# Stepwise changes to an antibody Fv against a cupin-domain protein

The surface covered by the starting antibody combined acidic side chains, a hydrophobic strand patch and a proline-containing tail. It belonged to an (S)-ureidoglycine aminohydrolase cupin domain-containing protein from an Acidimicrobiaceae bacterium. All structures and effects on binding were computed, and none was measured.

Target: MDPANVIGEAVEHEYVFHLGAPTWGELVAGVWSCSPCTERIDSQPCDEFCQILEGTVVLTADDGTVHEFGPGDGFVIPVGWAGTWHMPVAVRKTYVILDPAPSTDAA

Starting Fv: VH: DVQLQESGPSLVKPSQTLSLTCSVTGDSVTRGYWSWIRKFPGNRLEYMGYVDYKGGAGYNPSLKSRISITRDTSKNQYYLDLNSVTTEDTATYYCANYFGDYWGQGTLVTVSA VL: DIVLTQSPATLSVTPGNSVSLSCRASQSRHYFRHWYQQKSHESPRLLIKYVSLLMSGIPSRFRGRGRGTRFRLSINSVETEDFGMYFCQQKDDGHYTFGGGTKLEIK

Backbone model:
Amino acid sequence: MDPANVIGEAVEHEYVFHLGAPTWGELVAGVWSCSPCTERIDSQPCDEFCQILEGTVVLTADDGTVHEFGPGDGFVIPVGWAGTWHMPVAVRKTYVILDPAPSTDAA
Amino acid sequence: DVQLQESGPSLVKPSQTLSLTCSVTGDSVTRGYWSWIRKFPGNRLEYMGYVDYKGGAGYNPSLKSRISITRDTSKNQYYLDLNSVTTEDTATYYCANYFGDYWGQGTLVTVSA
Amino acid sequence: DIVLTQSPATLSVTPGNSVSLSCRASQSRHYFRHWYQQKSHESPRLLIKYVSLLMSGIPSRFRGRGRGTRFRLSINSVETEDFGMYFCQQKDDGHYTFGGGTKLEIK
């Protein structure tokens, strides 16, 4: 974890259980966990679905919008989202990341 | 199993066009994205660009004025053309799928007078 | 343009010891960070995708970590088969950038 983007001490673990490479991109699914911390996201690199399994996530967008999520809640962080992830307690989540293939002009 | 194999000349003169072929078996160039990468003497890797399933291409900005990547769906091949080469284009050239799961064995191209 | 700076350029290690290889990006692309290994006379081999996804057939002694502009590859208890070149990679606007490489060699 990049210390410049993390407020507090973070210990994280990840287990990826799926990787698909269709023509439209790549789809990655896994489980992620982290000790309590706060992380700044300058720009979300790809669409990400999350479902919280344990703990709490507080998202504060740069426009000031705040959302809280607990066990059983799902949400999508769209590409380009900017804000802060706050985990006041240890968190575990399932996630799906969509890494789209680029759009190109025909030669 | 997907296999990629580079072919083309091993020696090219300065100012000429370097042209390489990647032959694909076990998958189709009409699906997904297909890349060229090169490794210079001194072990530096450079991603050159790709061609997609629709025949469109994307290029490393540093090469954009002299690179072309195309395909031939009837032969299940895709191609690299690099114009106006210099000795600094001497490298081992690899074809690979876009996400990097499958690579060819590489072909050394020397640019020399 | 994204520049990836790898350090150290050369890392000498006695087998059985652990090492960590560092890669710093000039701009953050959180999920698009990959690691390749290249041994003499071989093609590059994908070790880790998306920061921490260990590819099939890669030993569990390899581990990826990182967020923001910095990411690391750890090898716990280096084996003789691990010597060679290691490259970090990041996706930027449809194309990839490679780091300058770290040579892992026997001490």
């Amino acid at each position: 974890m990049d210390p410049a983007n993390v407020i507090g001490e973070a210990v994280e673990h990840e287990y990826v259980f799926h990787l698909g490479a269709p023509t439209w991109g790549e789809l990655v699914a896994g489980v992620w966990s982290c000790s309590p911390c706060t992380e700044r996201i300058d720009s979300q690199p790809c669409d990400e679905f999350c479902q919280i399994l344990e703990g709490t996530v507080v998202l504060t967008a740069d426009d000031g919008t705040v959302h809280e999520f607990g066990p059983g809640d799902g949400f999508v962080i769209p590409v380009g989202w900017a804000g802060t992830w706050h985990m006041p307690v240890a968190v575990r989540k399932t996630y799906v990341i969509l890494d789209p293939a680029p759009s190109t002009d025909a030669a | 199993d997907v296999q990629l194999q580079e072919s083309g000349p091993s020696l090219v003169k300065p100012s000429q066009t370097l042209s390489l072929t990647c032959s694909v078996t076990g998958d189709s160039v009409t699906r997904g994205y297909w890349s060229w990468i090169r490794k210079f003497p001194g072990n530096r890797l450079e991603y050159m660009g790709y061609v997609d399933y629709k025949g469109g291409a994307g290029y490393n900005p540093s090469l954009k004025s002299r690179i072309s990547i195309t395909r031939d769906t009837s032969k299940n091949q895709y191609y690299l053309d690099l114009n106006s080469v210099t000795t600094e284009d001497t490298a081992t050239y690899y074809c690979a799928n876009y996400f990097g799961d499958y690579w060819g064995q590489g072909t050394l191209v020397t640019v020399s007078a | 343009d994204i520049v990836l700076t790898q350090s150290p350029a050369t890392l000498s290690v006695t087998p059985g010891n652990s090492v960590s290889l560092s890669c710093r990006a000039s701009q953050s692309r959180h999920y698009f960070r990959h690691w390749y290994q290249q041994k003499s006379h071989e093609s590059p081999r994908l070790l880790i995708k998306y920061v921490s996804l260990l590819m099939s057939g890669i030993p569990s002694r390899f581990r990826g970590r990182g967020r923001g502009t910095r990411f690391r590859l750890s090898i716990n208890s280096v084996e003789t088969e691990d010597f060679g070149m290691y490259f970090c990679q990041q996706k930027d606007d449809g194309h990839y950038t490679f780091g300058g490489g770290t040579k892992l060699e026997i001490k």

Numbering is sequential along each chain. Antibody residues are labelled heavy or light; all others are the target's. Initially, the light chain met Glu26, Asp99, Val16, Leu19 and Val28, while the heavy chain held the tail from Ala101 to Thr104. Each step modified the incumbent, the best design so far.

## Step 1: light p.Tyr31Glu/p.Gly94Phe

Applied to the incumbent, light p.Tyr31Glu/p.Gly94Phe was predicted to disfavor binding. No reliable pose emerged. Light Tyr31 (CDR-L1) had hydrogen-bonded to Glu48 and contacted Ile97, while light Gly94 (CDR-L3) had grazed Pro102. Charge repulsion or crowding of the tail could have been responsible.

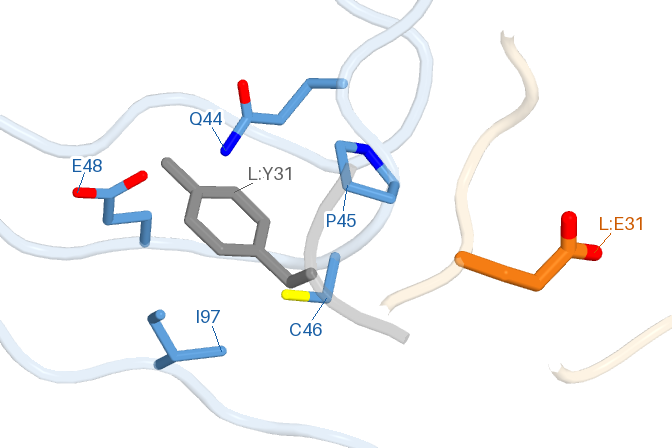
Light p.Tyr31Glu, overlaid on the earlier pose, near Glu48 and Ile97 (old side chain gray, new orange, target blue). The close-ups each come from a single predicted structure, whose polar contacts are dashed; some don't hold up in repeat predictions, and the text doesn't count them.

## Step 2: light p.Phe32Tyr/p.Leu53Phe

For light p.Phe32Tyr/p.Leu53Phe, binding was expected to match the incumbent's, which was retained. Light Tyr32 gained a hydrogen bond to the Pro45 backbone but lost Cys46. Light Phe53 (CDR-L2) covered Val16 and Leu19, as leucine had.

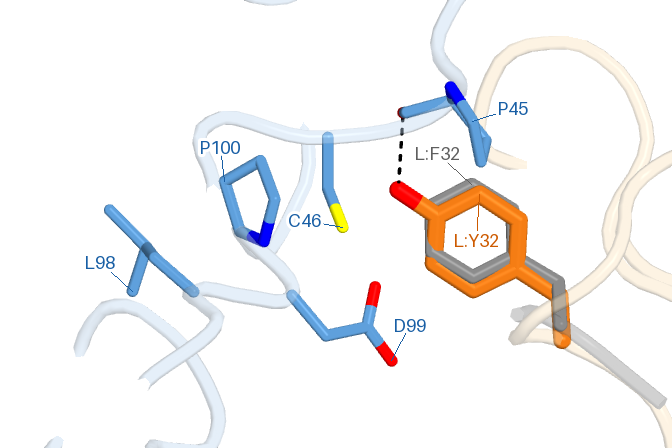
Light p.Phe32Tyr beside Pro45, Cys46 and Asp99.

## Step 3: heavy p.Phe99Trp, light p.Tyr50Lys

The heavy p.Phe99Trp and light p.Tyr50Lys changes were predicted to help binding and were carried forward. Heavy Trp99 (CDR-H3) kept Gly25 and Glu26, and its larger ring also reached Asp99 and Ala101. Light Lys50 (CDR-L2) gave up Leu19 but replaced tyrosine's hydrogen bonds to Glu26 and Asp99 with salt bridges. Broader packing and charge complementarity may both have contributed.

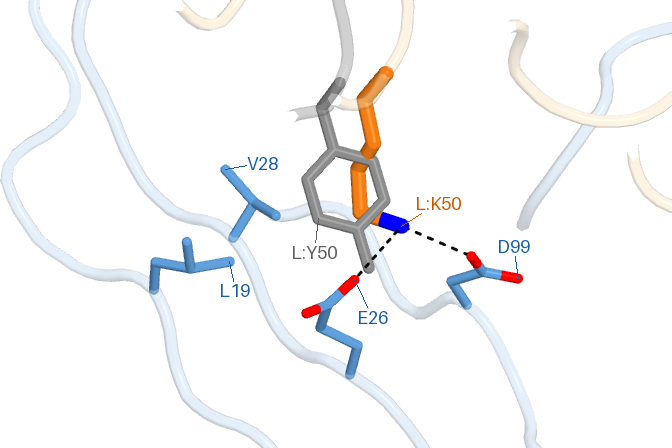
Light p.Tyr50Lys with Glu26, Val28 and Asp99.

## Step 4: heavy p.Asp52Leu, light p.Ser28Arg

Compared with the incumbent, heavy p.Asp52Leu with light p.Ser28Arg showed a large loss of predicted affinity. Its placement was uncertain. Leucine could not reproduce the hydrogen bond from heavy Asp52 (CDR-H2) to Thr104, a plausible cause. Light Ser28 (CDR-L1) had only brushed Asp42 and Ser43, although arginine's effect was not isolated.

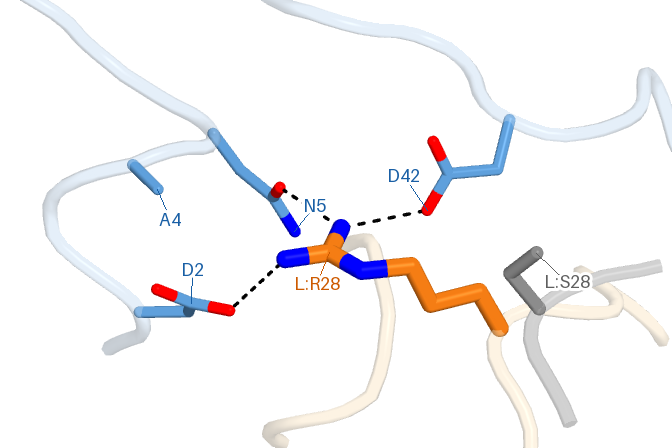
Light p.Ser28Arg near Asp2, Asn5 and Asp42.

## Step 5: heavy p.Tyr98Val, light p.Phe32Ile

Heavy p.Tyr98Val with light p.Phe32Ile seemed to hurt modelled binding, leaving no dependable pose. Heavy Tyr98 (CDR-H3) had rested on Pro102, and light Phe32 on Pro45, Cys46 and Ile97. Aromatic faces pack well against proline, and the smaller branched replacements may have fitted poorly.

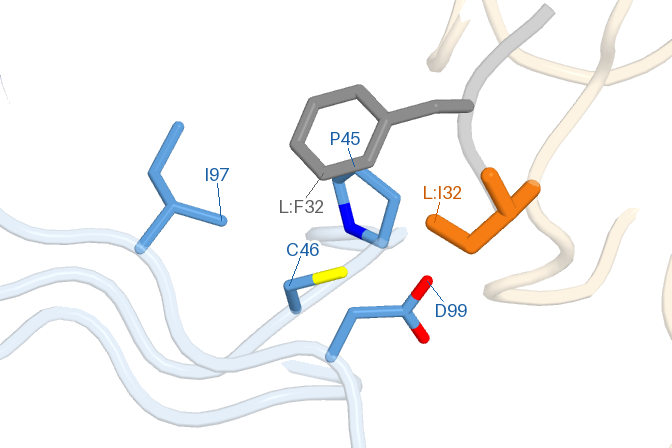
Light p.Phe32Ile with Pro45, Cys46 and Ile97.

## Step 6: heavy p.Tyr53Asn, light p.Ser28Val

Predicted affinity after heavy p.Tyr53Asn with light p.Ser28Val was essentially unchanged, and the incumbent stayed. Heavy Asn53 (CDR-H2) preserved the Thr23 contact, suggesting that it needed no ring. Light Val28, like serine, only skimmed Asp42 and Ser43.

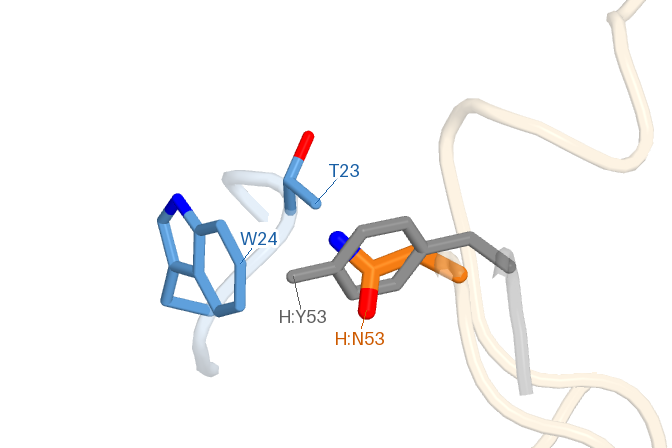
Heavy p.Tyr53Asn beside Thr23 and Trp24.

## Step 7: heavy p.Gly55Ala, light p.Ser28Leu

Applied to the incumbent, heavy p.Gly55Ala with light p.Ser28Leu was computed to be binding-neutral and was not kept. Heavy position 55 (CDR-H2) made no lasting contact in either form. Light Leu28 lay more fully against Asp42 and Ser43, but these polar residues probably offered little hydrophobic reward.

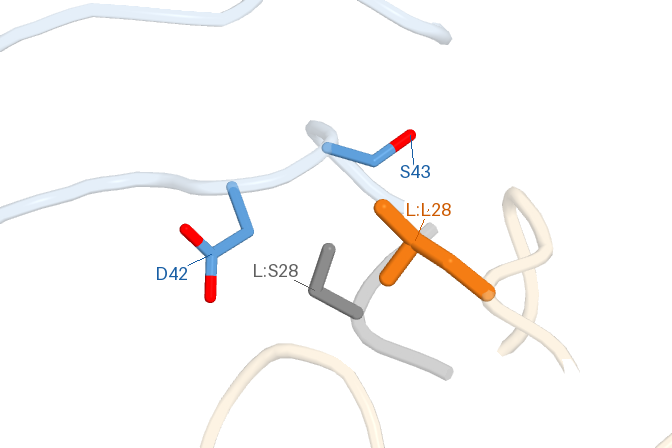
Light p.Ser28Leu beside Asp42 and Ser43.

## Step 8: heavy p.Gly56Arg, light p.Tyr31Glu

For heavy p.Gly56Arg with light p.Tyr31Glu, binding was expected to be on par with the incumbent's, which remained. Where glycine had grazed Thr104, heavy Arg56 (CDR-H2) hydrogen-bonded to it and formed a salt bridge with Asp105. Light Glu31 lost most of tyrosine's contact with Pro45. These effects may have cancelled, or both been minor.

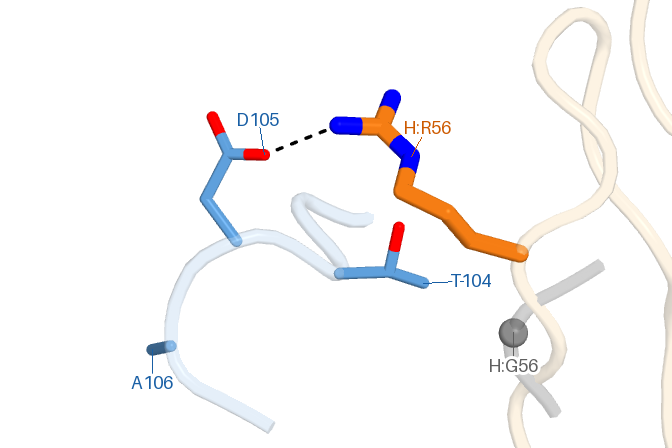
Heavy p.Gly56Arg with Thr104 and Asp105.

## Step 9: heavy p.Trp99Asn, light p.Gly94Arg

The heavy p.Trp99Asn and light p.Gly94Arg changes were predicted to hurt binding severely. No pose could be assigned confidently. Asparagine was probably too small to cover Gly25, Glu26, Asp99 and Ala101 as tryptophan had, and light Arg94 may have crowded Pro102.

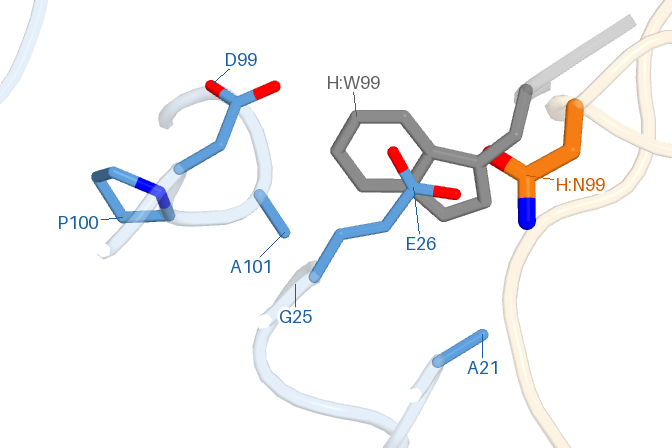
Heavy p.Trp99Asn near Gly25, Glu26, Asp99 and Ala101.

## Step 10: heavy p.Tyr33Ser/p.Tyr50Phe

Heavy p.Tyr33Ser/p.Tyr50Phe showed a gain in predicted affinity and became the incumbent. Heavy Ser33 (CDR-H1) still touched Pro102 but lost Ala101 and the hydrogen bond to the Pro102 backbone. Heavy Phe50 (CDR-H2) retained Pro102 and Thr104. Elsewhere, heavy Asp52 gained Pro102 packing and a hydrogen bond to the Thr104 backbone, and the heavy Arg31 backbone bonded to Thr23, while light Phe32 lost Ile97. Reduced bulk perhaps let the tail settle closer.

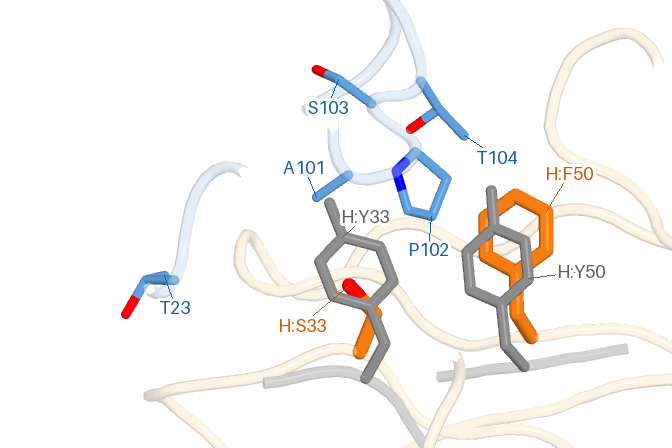
Heavy p.Tyr33Ser/p.Tyr50Phe around Ala101, Pro102 and Thr104.

## Step 11: heavy p.Phe50Tyr/p.Tyr98Asp

Heavy p.Phe50Tyr/p.Tyr98Asp seemed to hurt modelled binding greatly, and no trustworthy pose was obtained. Both original rings had contacted Pro102. Because earlier incumbents had accommodated heavy Tyr50, the likelier cause was replacing the heavy Tyr98 ring with a carboxylate near an acidic surface.

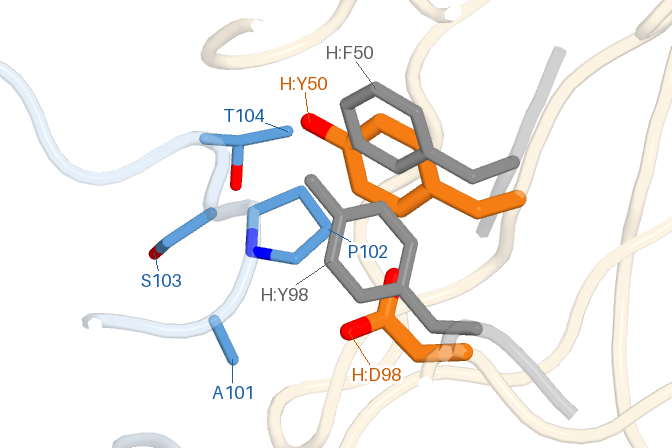
Heavy p.Phe50Tyr/p.Tyr98Asp near Pro102 and Thr104.

## Step 12: light p.Ser28Lys/p.Val51Thr

Predicted affinity after light p.Ser28Lys/p.Val51Thr was improved, and both were kept. Light Ser28 had touched Asp42, whereas lysine made no persistent contact; neither did valine or threonine at light position 51 (CDR-L2). The contacts did not explain the gain.

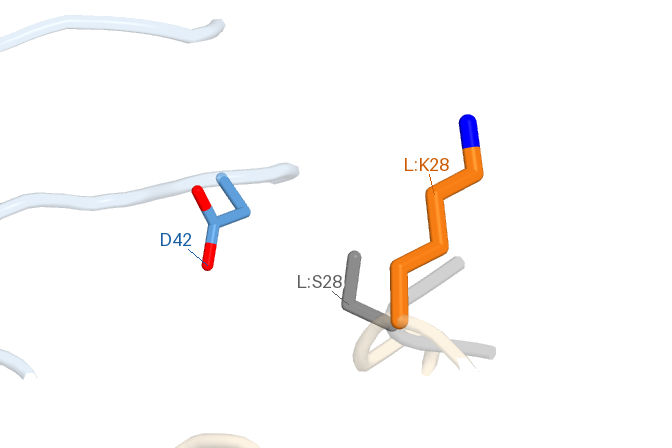
Light p.Ser28Lys near Asp42.

## Step 13: heavy p.Arg31Ser, light p.Leu53Ile

Applied to the incumbent, heavy p.Arg31Ser with light p.Leu53Ile was predicted to favor binding and was adopted. Heavy Ser31 (CDR-H1) kept the Thr23 hydrogen bond, which used only its backbone. Light Ile53 retained Val16 and exchanged Leu19 for Val28. Light Lys28 now formed a salt bridge with Asp42, while heavy Lys54 lost a hydrogen bond to Ser103. Better hydrophobic fit or the new ion pair could have accounted for the gain.

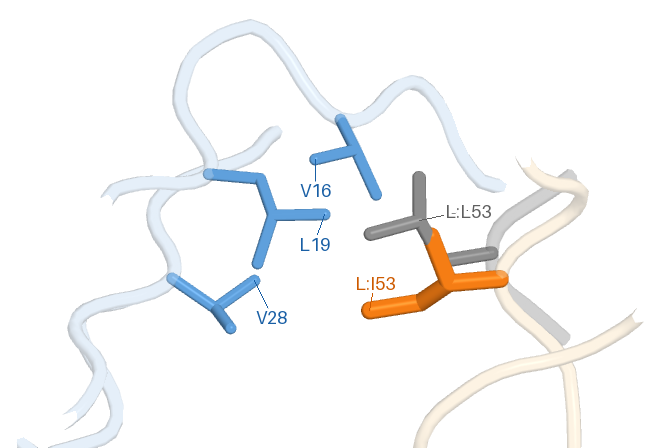
Light p.Leu53Ile with Val16, Leu19 and Val28.

## Step 14: heavy p.Trp99Asn, light p.His30Ser

For heavy p.Trp99Asn with light p.His30Ser, binding was expected to be far weaker than the incumbent's. Heavy Asn99 kept only Glu26, losing Gly25 and Asp99 through Ala101, and heavy Asp52 lost Pro102. Light Ser30 (CDR-L1) lacked histidine's glancing contacts with the amino terminus and the Asp42 region. Together with step 9, this implicated tryptophan's broad packing, though neither step isolated it.

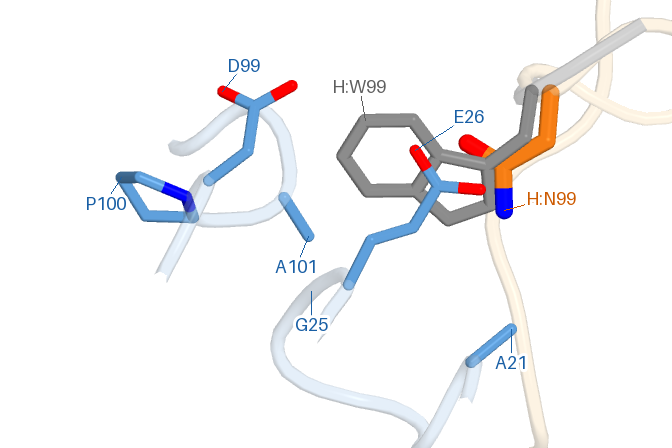
Heavy p.Trp99Asn with Gly25, Glu26, Asp99, Pro100 and Ala101.

## Step 15: heavy p.Tyr98Leu, light p.Lys50Asn

The heavy p.Tyr98Leu and light p.Lys50Asn changes were predicted to hurt binding markedly. Heavy Leu98 left Pro102 and merely brushed Ala101. Neutral light Asn50 lost the salt bridges to Glu26 and Asp99. Heavy Ser33 and heavy Asp52 also lost Pro102, and heavy Ser31 lost Thr23. New bonds from heavy Ala57 and heavy Lys64 to Asp105 evidently did not compensate.

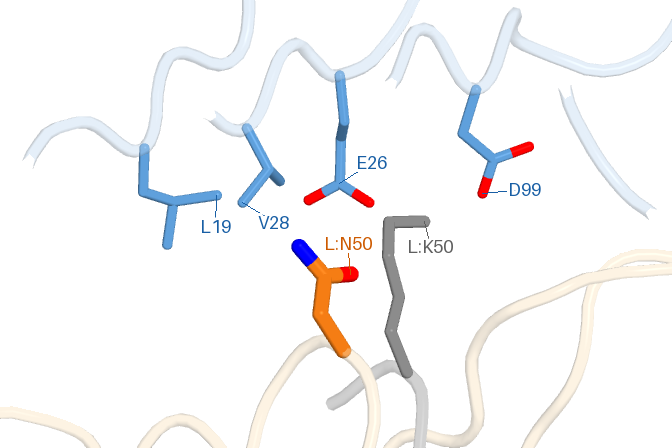
Light p.Lys50Asn with Glu26, Val28 and Asp99.

## Final design

The step 13 design was the best overall, with a confidently modelled interface and far better predicted binding than the start. It carried heavy p.Arg31Ser/p.Tyr33Ser/p.Tyr50Phe/p.Phe99Trp and light p.Ser28Lys/p.Tyr50Lys/p.Val51Thr/p.Leu53Ile.

Final Fv: VH: DVQLQESGPSLVKPSQTLSLTCSVTGDSVTSGSWSWIRKFPGNRLEYMGFVDYKGGAGYNPSLKSRISITRDTSKNQYYLDLNSVTTEDTATYYCANYWGDYWGQGTLVTVSA VL: DIVLTQSPATLSVTPGNSVSLSCRASQKRHYFRHWYQQKSHESPRLLIKKTSILMSGIPSRFRGRGRGTRFRLSINSVETEDFGMYFCQQKDDGHYTFGGGTKLEIK

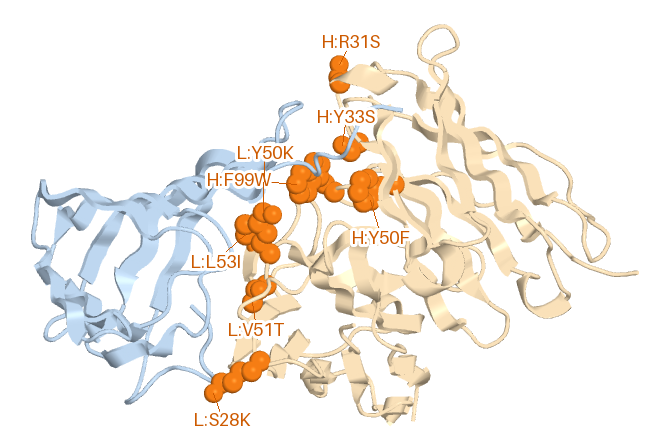
The final complex, with target pale blue, antibody pale orange and changed side chains as orange spheres.

## What the predictions favored

Because changes were paired, individual preferences remained inferences. The predictions favored positive charge at Glu26 and Asp99, supplied by light Lys50 alongside the unvaried light Lys49 and Lys91, and broad aromatic cover from heavy Trp99. Around Pro102, they favored rings at heavy Tyr98 and Phe50 with a small heavy Ser33, while heavy Asp52 hydrogen-bonded to Thr104. Hydrophobic light Ile53 suited Val16 and Val28, and aromatic light Phe32 suited Pro45.

The predictions argued against removing the rings at heavy 98, heavy 99 or light 32, neutralizing light Lys50, making heavy 52 hydrophobic, or enlarging light Gly94. Extra contacts with Asp105 brought no net predicted gain.